# Editing a nanobody against a clostridial ArsR family regulator

The target was an ArsR family transcriptional regulator from Clostridia, possibly a single domain of it.

Target sequence: MDKKELIAKYKERPITGGVFRITNTKNGKYLLGSGIDMKGSKNLFDFSVSTNSCFHLKLKKDWDLYGAKAFEFDVLDEIEKEPDQETKSFAEDLKILEQMWRERLGGDEY

Starting nanobody: QVQLVESGGGLVQVGGSLRLSCVVSGSIHRILLWGWYRQAPGKRREMVADILSTYSINYAGSVKGRFTISRDNAKKTSYLQMNNVKPEDTGVYYCRLVVRDDYWGQGTQVTVSS

The site combined a helical face, running from target S89 to R104, with the adjoining strand and loop from L76 to Q85. Hydrophobic I96, L97, M100 and W101 lay between acidic E92 and D93 at one end of the helix and E103 and R104 at the other. Numbering is sequential along each chain and follows no antibody scheme. All structures and binding changes described here were computed, and none was observed experimentally.

Each candidate was made from the incumbent, the best design so far, and compared with it.

1. S56→V replaced a CDR2 serine that hydrogen-bonded to target R104 through both backbone and side chain. As modelled, the candidate was an inferior binder to the incumbent. It had no reliable pose, but branched, nonpolar valine may have suited this polar contact poorly.

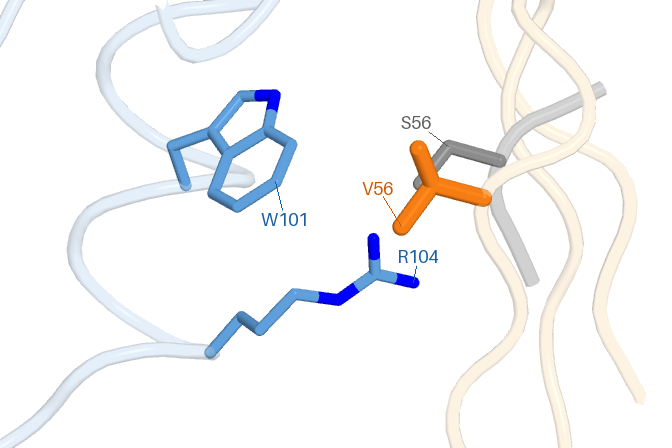
S56→V near target W101 and R104, with the old side chain gray, the new one orange and target residues blue. Only one of the repeated predictions is pictured each time, with dashes for its possible hydrogen bonds; the text follows the consensus of the predictions, so the two can differ.

2. D50→S removed the CDR2 aspartate that formed a salt bridge with target R104. There was reason to expect weaker binding. The complex was uncertain, plausibly because serine could not offset the arginine's charge.

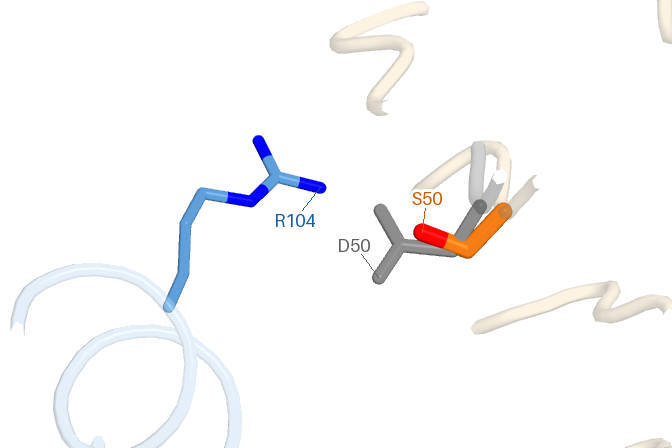
D50→S beside target R104.

3. D50→N, L52→P and S56→N changed CDR2 residues that all touched target R104, with L52 also resting against W101. The likely effect was a fall in predicted binding. No dependable contacts emerged, and either the lost charge or proline's backbone constraint could have contributed.

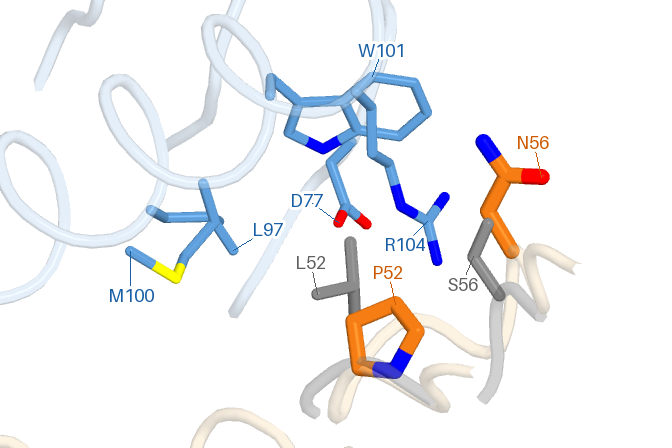
L52→P and S56→N, laid onto the earlier pose, near target D77, W101 and R104.

4. S56→K put a long, basic side chain in place of the serine bonded to target R104. Applied to this binder, the edit was predicted to be detrimental. The nanobody could not be placed with confidence, perhaps because lysine and the target arginine repelled each other.

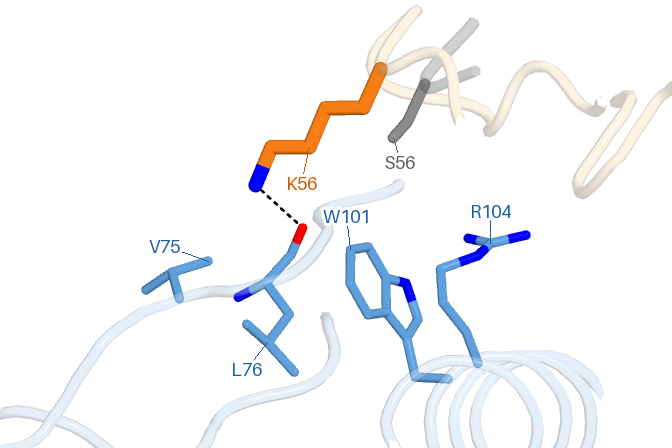
S56→K near target V75, L76, W101 and R104.

5. L52→T and T54→K altered the CDR2 leucine lying against target W101 and R104 and the threonine hydrogen-bonded to target D77. The pair impaired computed binding and left the pose unresolved. A smaller hydrophobic surface at binder position 52 was one possible cause, though neither edit was tested alone.

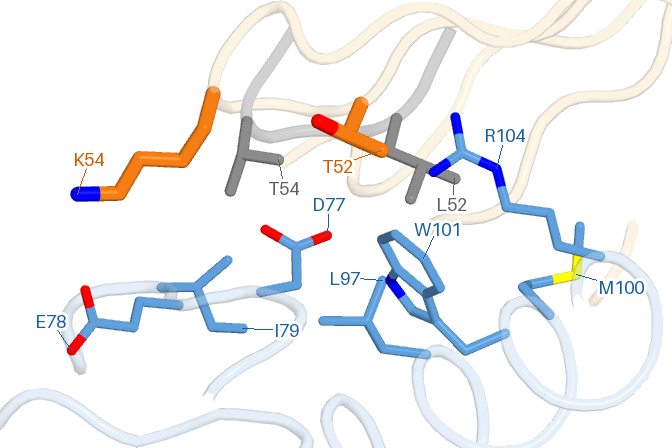
L52→T and T54→K near target D77, M100, W101 and R104.

6. R30→K, L52→F and V99→Y spanned all three CDRs. Binder R30 had formed salt bridges with target E82 and D93, L52 had met W101 and R104, and V99 had grazed I96. The candidate was predicted to be inferior to the incumbent. Without a trustworthy structure, the shorter basic residue could not be separated from the added aromatic bulk as a cause.

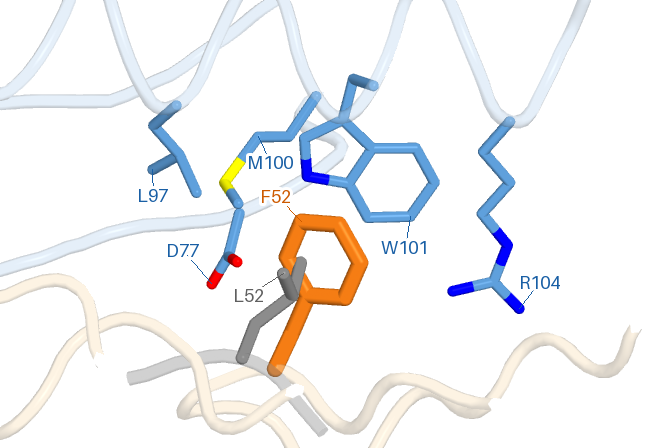
L52→F among target L97, M100, W101 and R104.

7. T54→P replaced the CDR2 threonine that leaned on target D77 and hydrogen-bonded to it. There was reason to expect stronger binding, and this candidate became the incumbent. Proline only brushed target D77 and E78, but binder L52 gained packing against L97 and M100, and binder R100 gained a hydrogen bond to the S89 backbone. Binder R30 lost its salt bridge to E82. Proline may have held CDR2 in a shape that seated the leucine better.

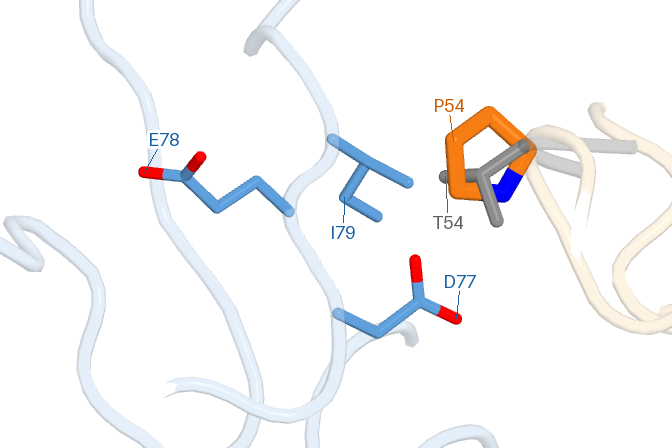
T54→P beside target D77, E78 and I79.

8. D50→Y exchanged the aspartate paired with target R104 for a large aromatic residue. The expected effect was much weaker binding, and no convincing pose remained. As with serine, loss of the negative charge offered an explanation, possibly compounded here by crowding.

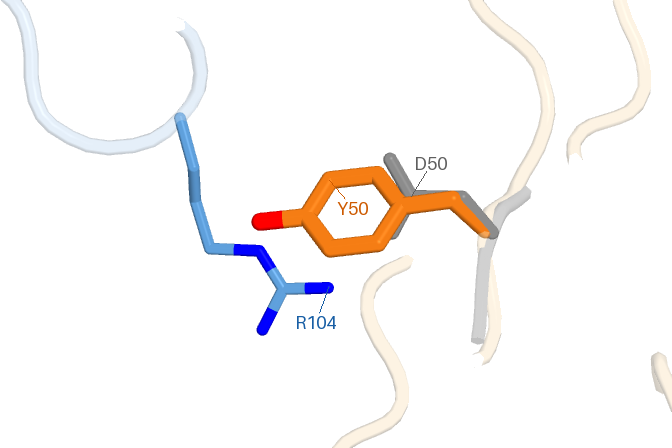
D50→Y, laid onto the earlier pose, beside target R104.

9. L52→N changed the leucine now nestled against target L97, M100, W101 and R104. In this binder, the edit was predicted to be highly detrimental. Its contacts could not be assigned, but a polar amide would presumably be costly to bury on such a greasy patch.

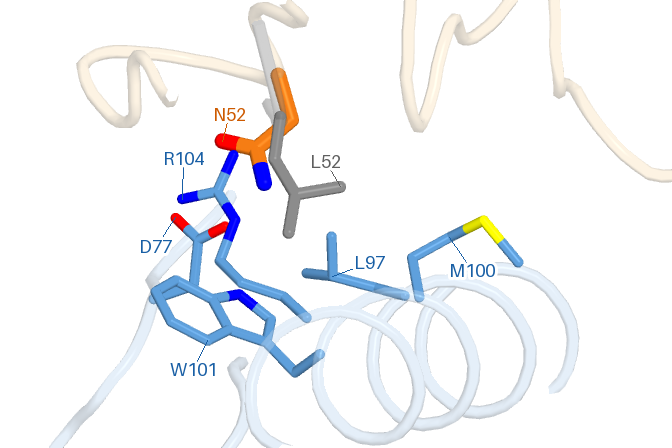
L52→N, laid onto the earlier pose, among target L97, M100, W101 and R104.

10. R30→K, L32→V and S56→T were all chemically conservative. In CDR1, R30 had touched target I79, E80, Q85 and D93, and L32 had covered D93 and I96; in CDR2, S56 had met W101 and R104. Together the edits severely impaired predicted binding. The pose was uncertain, and although side-chain shape seemed to matter, this candidate could not show where.

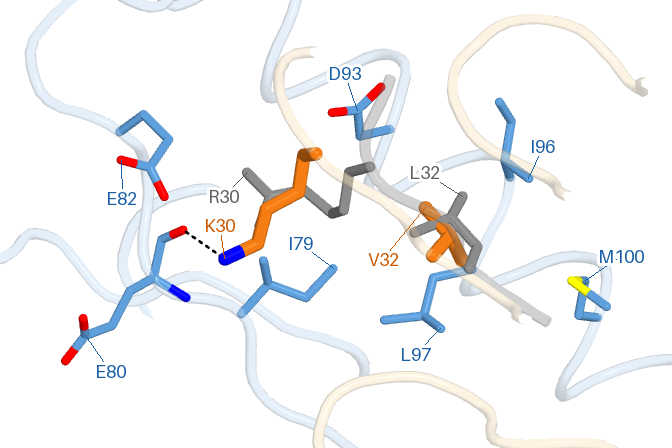
R30→K and L32→V near target I79, E80, D93 and I96.

11. R30→K and L52→V shortened both the arginine paired with target D93 and the leucine on the patch around M100. The modelled binder was far inferior to the incumbent. No reliable arrangement was found, and lost reach at either position could have been responsible.

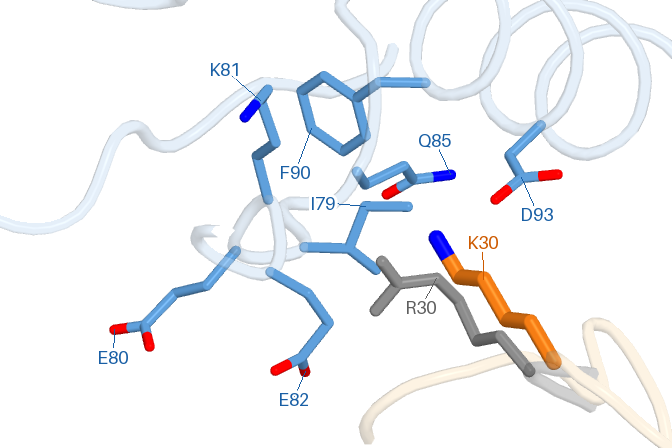
R30→K, laid onto the earlier pose, near target I79, E80, Q85 and D93.

12. L32→I and L52→V put β-branched residues in place of the leucines contacting target D93 and I96 and the M100 patch, respectively. There was reason to expect much weaker binding. The interface was unresolved; valine may have been too short, or isoleucine may have fitted CDR1 badly.

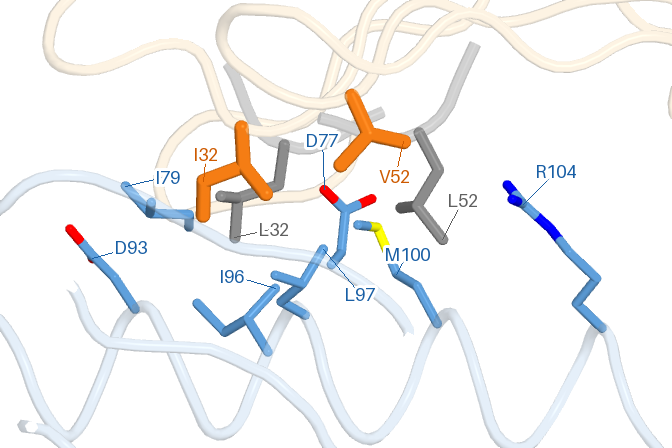
L52→V and L32→I near target D93, I96, L97 and M100.

13. I57→G removed a CDR2 side chain at a position that only skimmed target R104. The likely effect was a large drop in predicted binding, with no dependable pose. So marginal a contact did not explain the result, but glycine might have loosened the segment presenting the neighbouring residues.

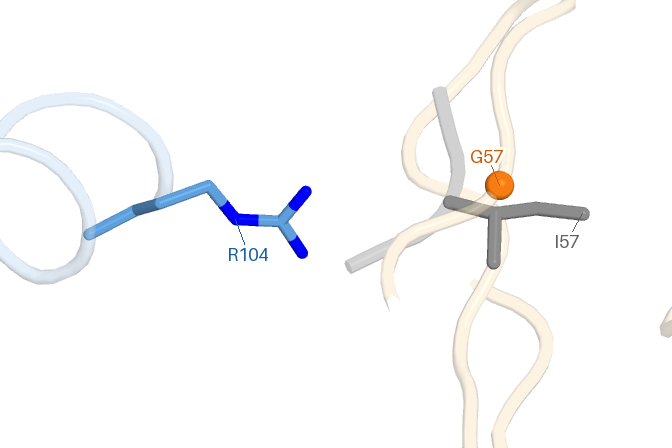
I57→G near target R104.

14. L52→I moved the branch point of the side chain lying on target L97, M100, W101 and R104. The edit was predicted to benefit binding, and it joined P54 in the incumbent. Isoleucine kept M100, W101 and R104 but gave up L97, so the contacts alone did not explain the gain. Unlike the other replacements tried here, it preserved both leucine's size and its hydrophobicity, perhaps with a more suitable shape.

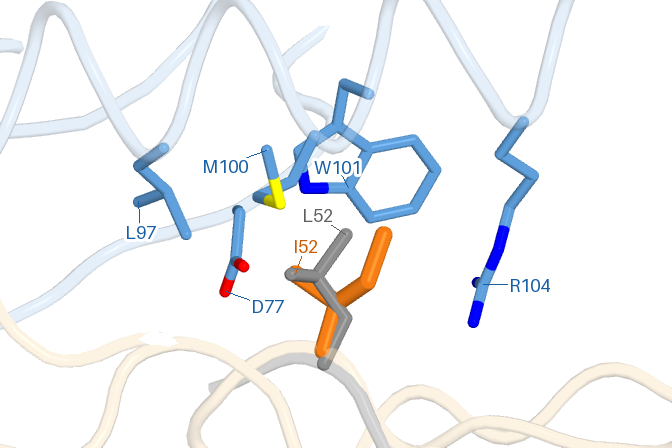
L52→I among target L97, M100, W101 and R104.

15. R30→K, now made alone, changed the arginine that lay against target I79, hydrogen-bonded to Q85 and the E80 backbone, and paired with D93. It sharply impaired computed binding and left no credible pose. Positive charge was apparently insufficient, probably because lysine could not reproduce the guanidinium group's spread of hydrogen bonds. This edit may also have burdened the earlier combinations containing it.

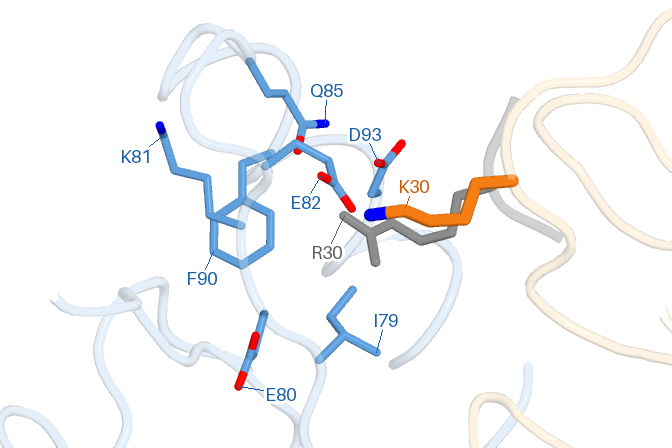
R30→K near target I79, E80, E82, Q85 and D93.

16. H29→W enlarged a CDR1 residue that lightly touched target Q85 and D93. The candidate was predicted to be far inferior to the incumbent. Yet tryptophan packed against target E82 and Q85 and hydrogen-bonded to D93. These added contacts did not account for the loss, although covering charged surface with a large ring may have carried a cost.

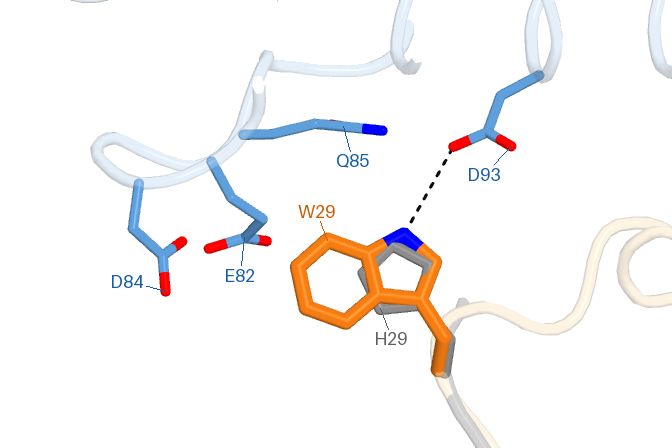
H29→W near target E82, D84, Q85 and D93.

17. S56→N, N58→F and R100→K came together. In CDR2, S56 had touched target W101 and R104, and N58 had rested on R104; in CDR3, R100 had engaged S89, E92, D93 and I96. There was reason to expect stronger binding, and all three edits were carried forward. N56 traded the hydrogen bonds to R104 for one to target D77, while F58 covered W101 and R104. K100 kept the polar contacts but lost I96. Binder framework residues Y37 and M47 also reached R104, although I52 lost touch with it and binder R96 brought a like charge close. Better enclosure of W101 and R104 was a plausible reason, but no single edit could be credited.

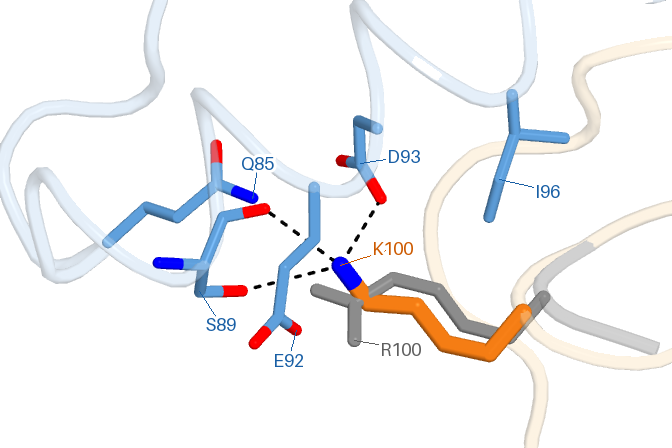
R100→K near target S89, E92, D93 and I96.

18. L33→A trimmed a CDR1 leucine lying on target M100, and V99→T added polarity to a CDR3 residue that grazed I96. The expected effect was stronger binding, and both edits were kept. A33 still met M100, and T99 remained peripheral. Elsewhere, binder I52 regained target R104, and binder R30 switched its salt bridge from D93 to E82. The nanobody may have settled differently on the helix, though the two contributions were not separated.

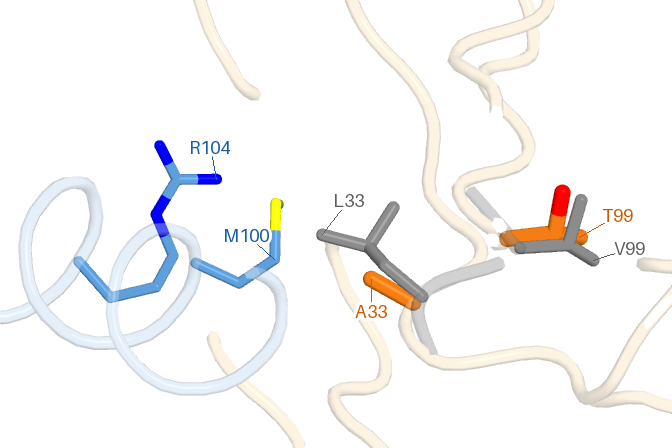
L33→A and V99→T with target M100 and R104.

The best design was candidate 18, carrying L33→A, L52→I, T54→P, S56→N, N58→F, V99→T and R100→K. It was predicted to bind far better than the starting nanobody, with a confidently modelled interface.

Final nanobody: QVQLVESGGGLVQVGGSLRLSCVVSGSIHRILAWGWYRQAPGKRREMVADIISPYNIFYAGSVKGRFTISRDNAKKTSYLQMNNVKPEDTGVYYCRLVTKDDYWGQGTQVTVSS

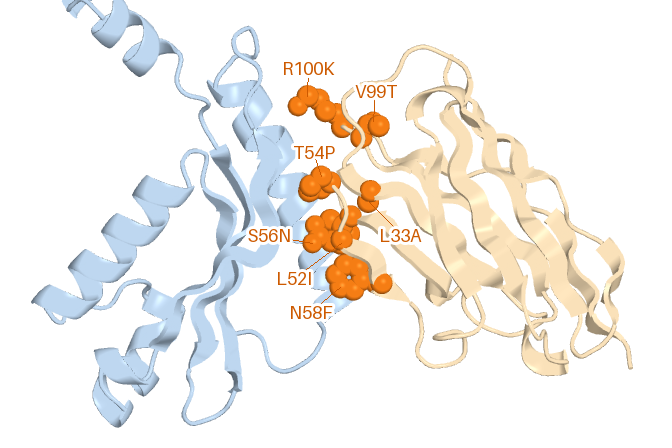
The final complex, with the target pale blue, the binder pale orange and side chains that differ from the start as orange spheres.

Overall, the predictions favored a binder that covered the hydrophobic middle of the helix and matched the charges at either end. In the middle, binder L32 lay on target I96, A33 and V98 met M100, and a medium-sized aliphatic residue at 52, preferably isoleucine, covered M100 and W101. At the acidic end, the predictions called for arginine at binder position 30, whereas either arginine or lysine at 100 could pair with target E92 and D93. At the other end, binder R96 paired with target E103, and aspartate at 50 countered R104, which was also surrounded by binder Y37, M47 and aromatic F58. Proline was favored at binder position 54, and small, polar serine or asparagine was accommodated at 56.

The predictions argued against removing the binder's acid at 50, putting lysine at 30, making 52 polar, or introducing valine or lysine at 56. They also disfavored tryptophan at 29 and glycine at 57, even though the original residues there scarcely met the target.